A tyrosine on an exposed strand lies in the middle of the site considered here, within reach of both chains of an antibody Fv. It belongs to the secretion system C-terminal sorting domain-containing protein of Neptunitalea chrysea, and the sequence shown may be one domain of that protein.

Target: MNISQLHTPINYSSDCALGVDVVEGNQTIAVYPNPTSNFITIDTPMDIDYIELYDLTGRKLNTFYTGFEKLPLDCAKGTYLLKMYASVLETKKVVVR

Starting Fv: VH: DVQLQESGPGLVKPSQSLSLTCSVTGYSITRGGAWNWIRQFPGNKLEWMGYILSGGRTYYNPSLKNRVSITRDTSKNQFFLKLNSVTAEDTARYYCTRLGYVNEYWGQGTLVTVSA VL: DIVMTQSQKFMSTSVGDRVSITCKASQNIANSVAWYQQKPGQSPKLLIYSASSRYTGVPDRFTGSGSGTDFTLTINNMKSEDLADYFCQQDFDPPHTFGAGTKLELK

Folding the sequences together gives this model.
Amino acid sequence: MNISQLHTPINYSSDCALGVDVVEGNQTIAVYPNPTSNFITIDTPMDIDYIELYDLTGRKLNTFYTGFEKLPLDCAKGTYLLKMYASVLETKKVVVR
Amino acid sequence: DVQLQESGPGLVKPSQSLSLTCSVTGYSITRGGAWNWIRQFPGNKLEWMGYILSGGRTYYNPSLKNRVSITRDTSKNQFFLKLNSVTAEDTARYYCTRLGYVNEYWGQGTLVTVSA
Amino acid sequence: DIVMTQSQKFMSTSVGDRVSITCKASQNIANSVAWYQQKPGQSPKLLIYSASSRYTGVPDRFTGSGSGTDFTLTINNMKSEDLADYFCQQDFDPPHTFGAGTKLELK
């Protein structure tokens, strides 16, 4: 039997374990505008489970389950962390000005 | 049409494990949202037991003291509940659900009785 | 854990009434409240999410209000098919706890 025909894409672009980047390179979640004054758009081909918003002290301010095309950030000016749960887990800094 | 159906034994002896299957048709469990187990006790109290997310990450109710695990088989479009070391207090109707504001689905629920 | 308190276990009402069911969270949960209706022999059905948004197909006589810690489900022009148990649930932080429920009964 010929074993040499078995191969997997070794690059992490396709197979990261938990939150495996089964969708390597094209599973980045884009968030804009950033900076923003009042809302953001979450732009990704992935289905999003939910999104959490944190301040820089680690306090959770909100959880969002829908409305990702125009997500309201009704927060004071400052820097926040957006933790996005999808097939991957991604955290992104968002600036409200 | 999306359908969730619970299945498993209706009677479990104390100290054994309760195992249930949620079979999902019409919607992929790898699509976004949380796939939950929720139980309802005699007297109607509802308890969220935990979920598995579309990417496979799990979260469990701490009140279950690590007795619970939720797993899935994406090739069969099923997710599973295992609850260890059951007692009579685990007697309840068990629901599988997809909680979500746009597409929320519940099974009919299955009654599980824990009795010697 | 976030405790959701529904102080009224039972409420007597009549067809045509305006009924308000309250739910109080043990901490600020923003608008992360859902309301469920459950009729005998049925699974819970989502009525309201994010405190005030109606789920698809829910009649507009059901309205939700509140934010922070105090939340209300209001049924305007109560109908006989609205006799059910009503539960609030928080989805701000796991575990996603439910209130104990409020049962609507006819006078």

All structures and binding effects described here are computed, and none is measured. Numbering runs sequentially along each chain, following no antibody scheme. Binder residues carry the prefix VH or VL, and unprefixed residues are the target's.

In the starting model the central tyrosine, Y65, is met by VH Y101 and VL D91. On one side, CDR-H1 and CDR-H2 engage the acidic D47 and D49 and the rings of Y50 and Y85. On the other, CDR-L3 runs along K60 to T63. Each mutant is built on and compared with the baseline, the best design so far.

The first mutant is VH G33->V / VL D91->S, and predicted affinity falls sharply. Both original residues make hydrogen bonds through their backbones, VH G33 in CDR-H1 to D49 and VL D91 in CDR-L3 to Y65. The mutant cannot be placed reliably on the target, so its contacts are unknown. A branched valine may crowd a backbone that must approach D49 closely, but its effect cannot be separated from the serine's.

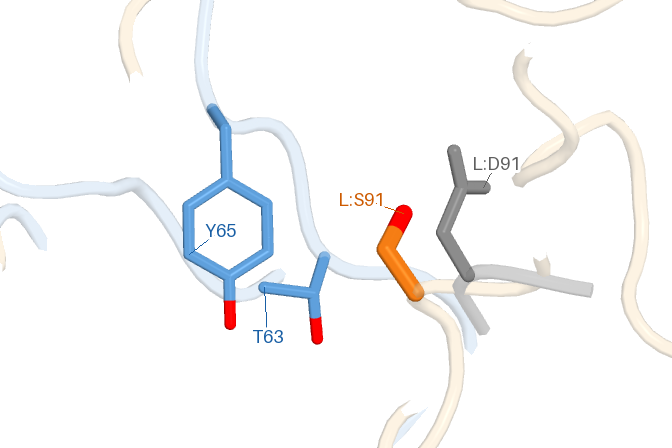
VL D91->S beside T63 and Y65, with the old side chain in gray, the new one in orange and target residues in blue. Here and below, any dashes link polar atoms that lie close in one sampled model; the text goes by what most predictions agree on, which may be fewer bonds.

VH G55->L / VL F92->E is strongly disfavored by the calculation. VH G55 in CDR-H2 only grazes D49, A86 and S87, whereas VL F92 lies across K60, L61 and N62 and bonds through its backbone to K60 and T63. Again no dependable complex emerges. The phenylalanine is the likelier loss, since a charged glutamate is a poor substitute for a broad nonpolar ring.

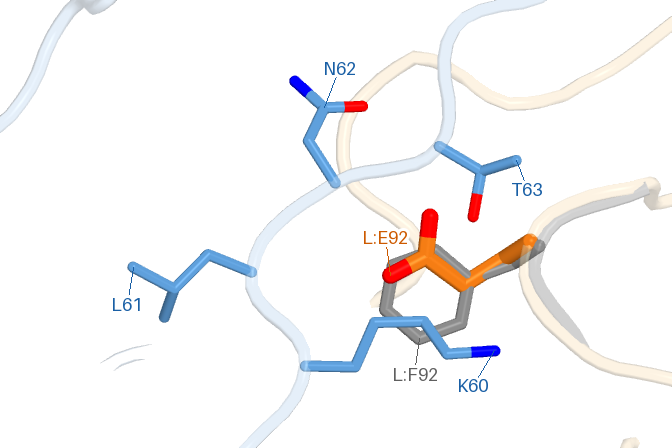
VL F92->E, overlaid on the earlier pose, with K60, L61, N62 and T63.

With VH R31->S / VH L53->V, the predicted effect is large and negative. VH R31 forms a salt bridge from CDR-H1 to D47, and VH L53 in CDR-H2 rests against D49, Y50 and Y85. Serine has no charge to offer and valine has less reach, so either could loosen the hold on this flank, although the mutant's placement is too uncertain to tell. The starting design remains the baseline.

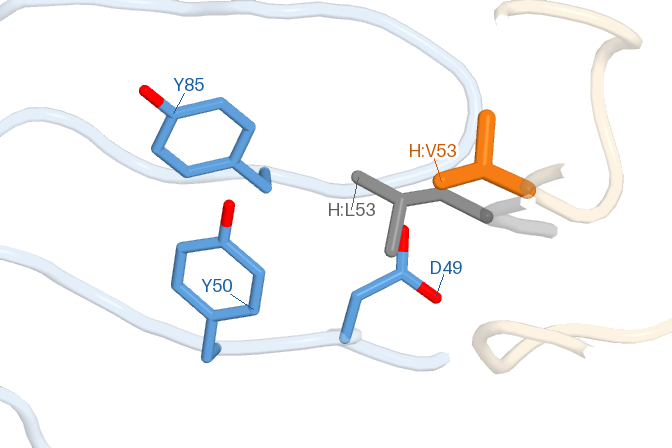
VH L53->V, overlaid on the earlier pose, with D49, Y50 and Y85.

For VL S50->N / VL D91->Y, predicted affinity rises. VL S50 in CDR-L2 has no lasting contact, but the asparagine reaches F64 and hydrogen-bonds to the backbone of T66. VL Y91 stays against Y65 while giving up the backbone bond to it. The Fv also shifts: VH Y51 transfers its hydrogen bond from Y50 to Y65 and, with VH A34, closes around that ring, while VH Y101 leaves it and VH S54 loses its backbone bond to D49. Better enclosure of Y65 and the new CDR-L2 contacts may both contribute. Both mutations are carried forward.

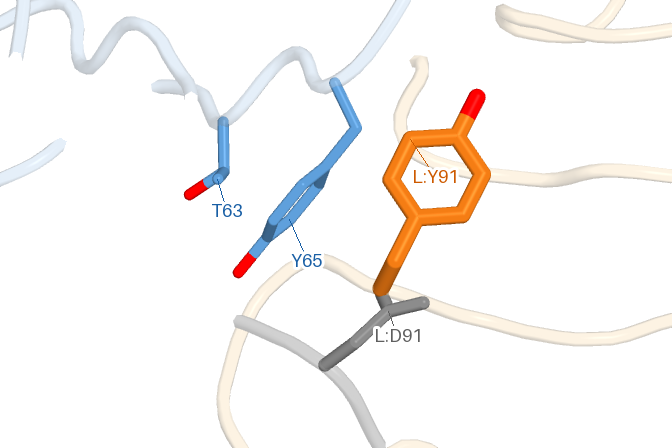
VL D91->Y with T63 and Y65.

On this baseline, VH G33->Y / VL Y91->N is far inferior by the score. The mutations put a bulky ring where glycine bonds to D49 and a small polar amide where tyrosine meets Y65, and no trustworthy pose results. This second failure on replacing VH G33 suggests that space there is tight, though both mutants also alter VL position 91.

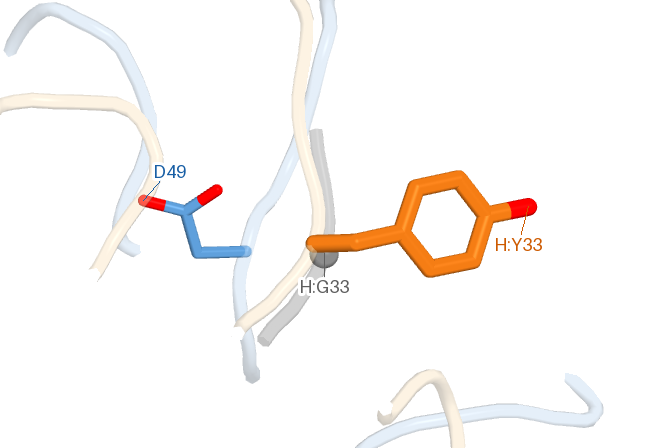
VH G33->Y, overlaid on the earlier pose, next to D49.

Under VH Y101->V / VL N31->A, predicted affinity decreases. In CDR-H3, VH Y101 leans on F68 and bonds through its backbone to T66. The valine instead meets D47 and pairs backbones with I48, and the neighboring VH G100 loses its own bond to T66. In CDR-L1, alanine gives up the hydrogen bond from VL N31 to N62 and the contact with P72. New bonds from VH Y27 to D47 and VH S54 to D49 apparently do not compensate.

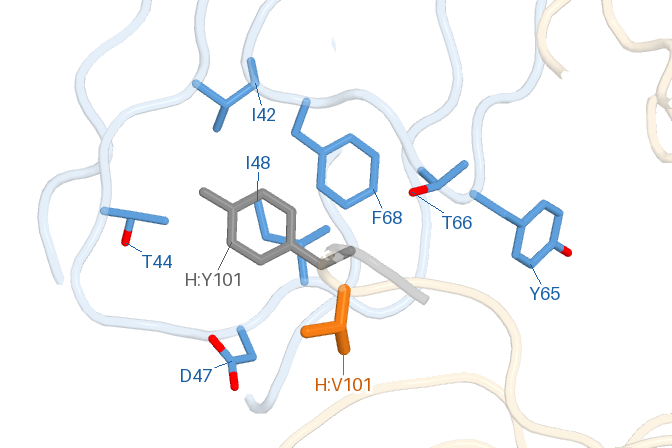
VH Y101->V among target residues including D47, I48, T66 and F68.

The next mutant, VH L53->I / VL Y91->H, is heavily disfavored. Locally little seems amiss: isoleucine retains D49 and Y50 and adds Y85, and histidine touches Y65 and restores the backbone bond to it. The pose, however, slips toward the starting arrangement, with VH A34 and VH Y51 releasing Y65 and VH Y51 returning to Y50. That rearrangement may be the cost, showing how conservative-looking changes can act across an interface.

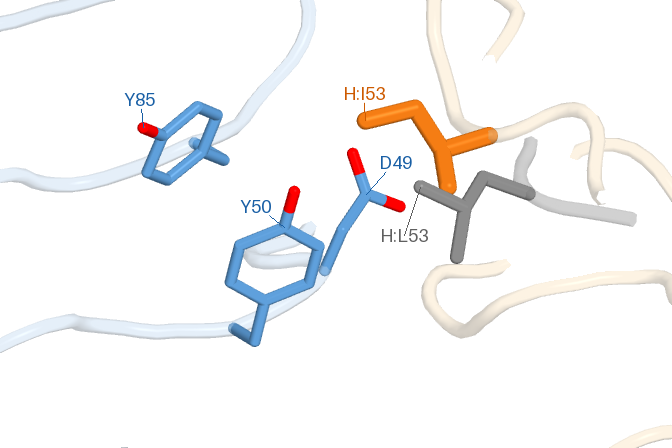
VH L53->I with D49, Y50 and Y85.

VH G32->A / VL I29->V leaves predicted affinity essentially unchanged. The added methyl group in CDR-H1 turns a glancing approach to D47 and I48 into real contact, while the shorter valine in CDR-L1 loses only a marginal touch on N62. Neither mutation is kept.

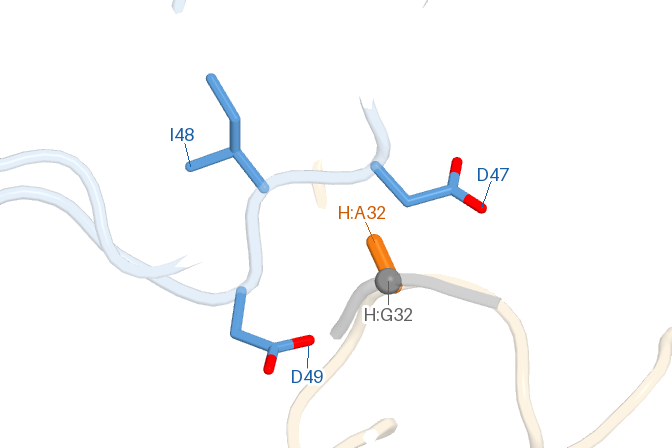
VH G32->A with D47, I48 and D49.

The predicted effect of VH V102->S / VL Y91->L is positive. Leucine still lies against Y65, so this contact does not require an aromatic ring. The serine in CDR-H3 only skims T66, G67 and E69, much as valine skims T66, but the adjacent VH Y101 gains a main-chain bond with F68. Removing a branched side chain may let the loop settle against the target's backbone. Meanwhile VL N31 trades its contact with P72 for a bond to that residue's backbone, and VL S32 loses a bond to N62. The two mutations enter the baseline together, their shares unresolved.

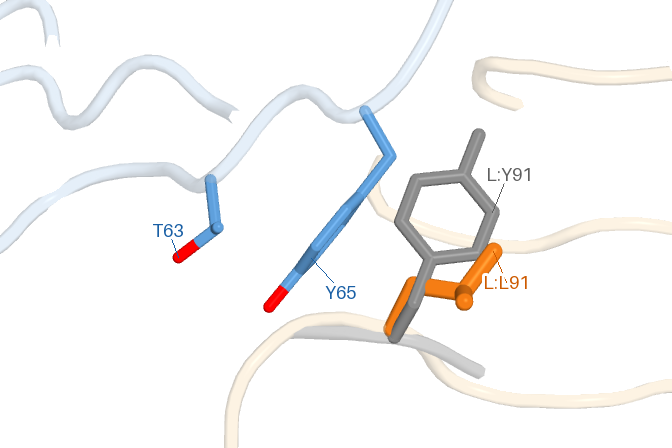
VL Y91->L with T63 and Y65.

With VH G32->R / VL L91->Y, predicted affinity falls steeply. VH G32 now bonds through its backbone to D47. Arginine loses this bond but stretches over D47, I48 and F68 and bonds to the backbones of I48 and Y65. Despite these additions, the Fv shifts and VH A34 and VH Y51 again leave Y65. VL Y91 keeps its contact with Y65 and is tolerated in an earlier baseline, so suspicion falls mainly on the arginine.

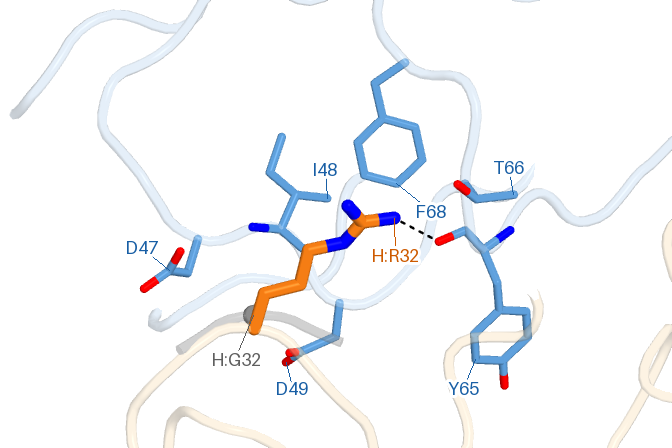
VH G32->R with D47, I48, D49, Y65, T66 and F68.

VH S28->F / VH G32->K is also much inferior by the score. Neither serine nor phenylalanine at VH position 28 engages the target steadily. Lysine keeps the backbone bond to D47 and lies against it, yet the same contacts around Y65 disappear. Although a positive charge might seem to suit this acidic patch, the alanine, arginine and lysine mutants together suggest that VH position 32 accepts only a small residue without disturbing the pose.

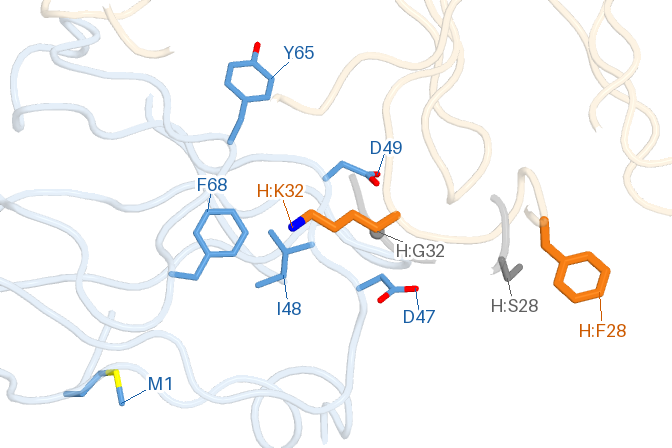
VH S28->F / VH G32->K with M1, D47, I48, D49, Y65 and F68.

For VH G55->Q / VH Y101->R, predicted affinity increases. Glutamine extends CDR-H2 to S87, where glycine merely brushes D49. Arginine reproduces the tyrosine's interactions, bonding to the backbone of I42, resting on F68, and using its main chain to hold T66, G67 and F68. A long side chain with a polar tip thus seems able to stand in for the ring. The gain could come from the S87 contact or from added positive charge near an acidic surface, although no new salt bridge appears. Both mutations are retained.

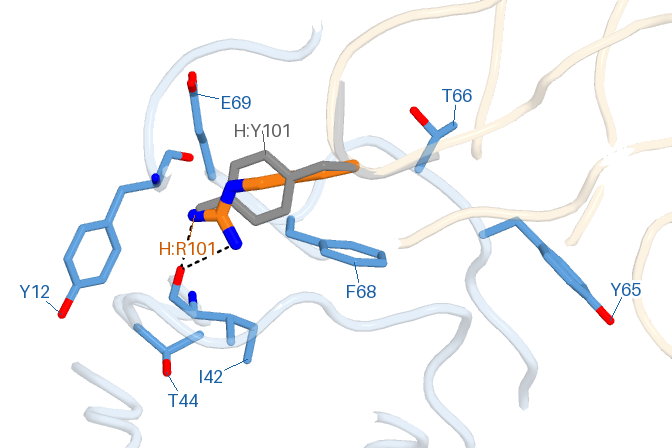
VH Y101->R, with the old binder overlaid on the new pose, among residues including I42, T66, F68 and E69.

The calculation is indifferent to VH S28->Y / VH Y105->N. These positions, in CDR-H1 and CDR-H3, make no persistent contact before or after mutation. VH R101 picks up a bond to the backbone of T44 without evident benefit, and the baseline stands.

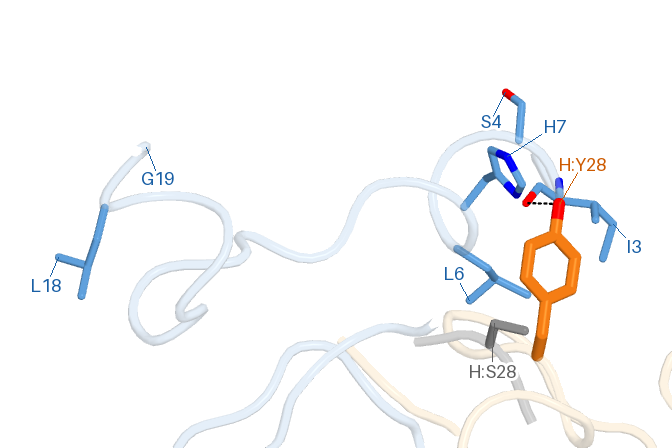
VH S28->Y with I3, S4, L6, H7, L18 and G19.

VH R101->Q / VL S32->N has a negative predicted effect. Glutamine preserves the contact with F68 and the main-chain pairing with G67 and F68, but it bonds to the backbone of I48 instead of I42 and loses the bond to T66. The asparagine in CDR-L1 keeps the serine's bond to the T63 backbone and adds one to N62. The contacts therefore point to the loss of arginine, with its reach and charge, as the more probable cause.

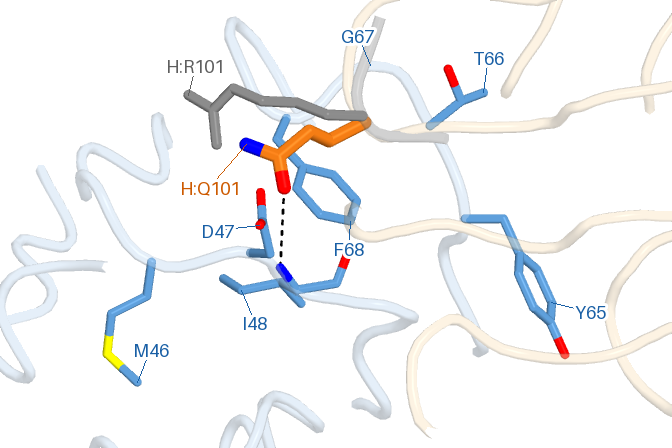
VH R101->Q among target residues including I48, T66, G67 and F68.

VH L53->S / VL D93->Q is disfavored by the calculation. Serine is too short to cover D49 and Y50 as leucine does, and the adjacent VH S54 loses its backbone bond to D49. In CDR-L3, neutral glutamine reduces the salt bridge with K60 to a faint contact. Each flank gives something up, and either loss could explain the result.

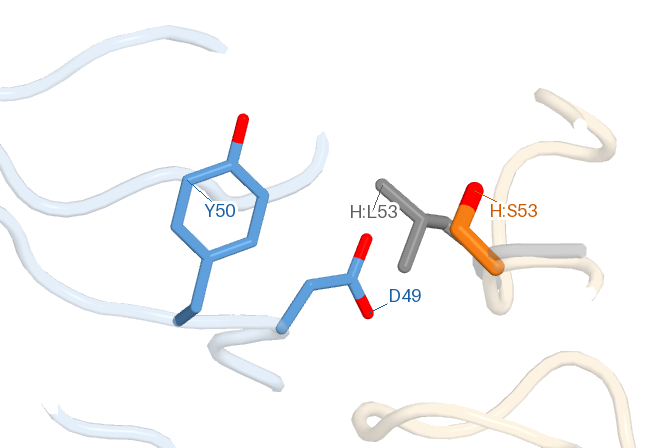
VH L53->S with D49 and Y50.

The best design overall is therefore the baseline reached with VH G55->Q / VH Y101->R. Relative to the start it carries VH G55->Q / VH Y101->R / VH V102->S / VL S50->N / VL D91->L. It is far superior to the start by the score, and its interface is modelled with confidence.

Final Fv: VH: DVQLQESGPGLVKPSQSLSLTCSVTGYSITRGGAWNWIRQFPGNKLEWMGYILSQGRTYYNPSLKNRVSITRDTSKNQFFLKLNSVTAEDTARYYCTRLGRSNEYWGQGTLVTVSA VL: DIVMTQSQKFMSTSVGDRVSITCKASQNIANSVAWYQQKPGQSPKLLIYNASSRYTGVPDRFTGSGSGTDFTLTINNMKSEDLADYFCQQLFDPPHTFGAGTKLELK

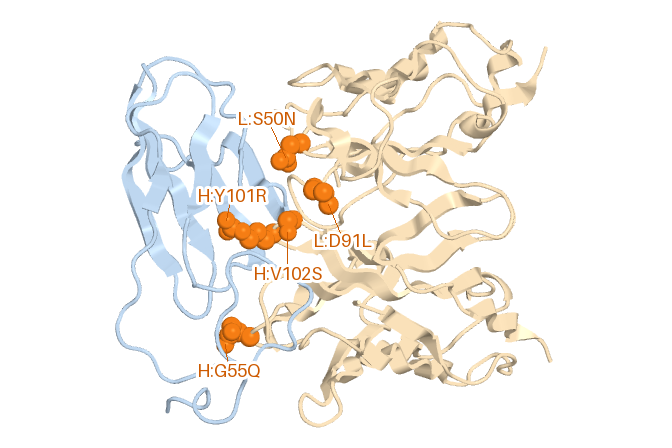
The whole final complex, with the target in pale blue, the binder in pale orange and side chains that differ from the start as orange spheres.

Against this target, the predictions favor a binder that surrounds Y65 with largely nonpolar or aromatic side chains, here VH A34, VH Y51, VH L99, VL L91 and VL H96, with VH Y51 also supplying a hydrogen bond. They favor a CDR-H3 whose backbone follows T66 to F68, with a long, polar-tipped residue such as arginine at VH 101 and a small serine beside it. Amides at VL 50 and VH 55 accompany the gains at the rim. On the flanks, the preferred designs keep the charge pairs of VH R31 with D47 and VL D93 with K60, the leucine at VH 53 over D49 and Y50, and the ring of VL F92 along K60 to N62. Because mutations come in pairs, these single-position preferences remain inferences. The predictions argue against replacing VH G33, placing long side chains at VH 32, shortening VH 101, and adding local contacts at the price of drawing VH A34 and VH Y51 away from Y65.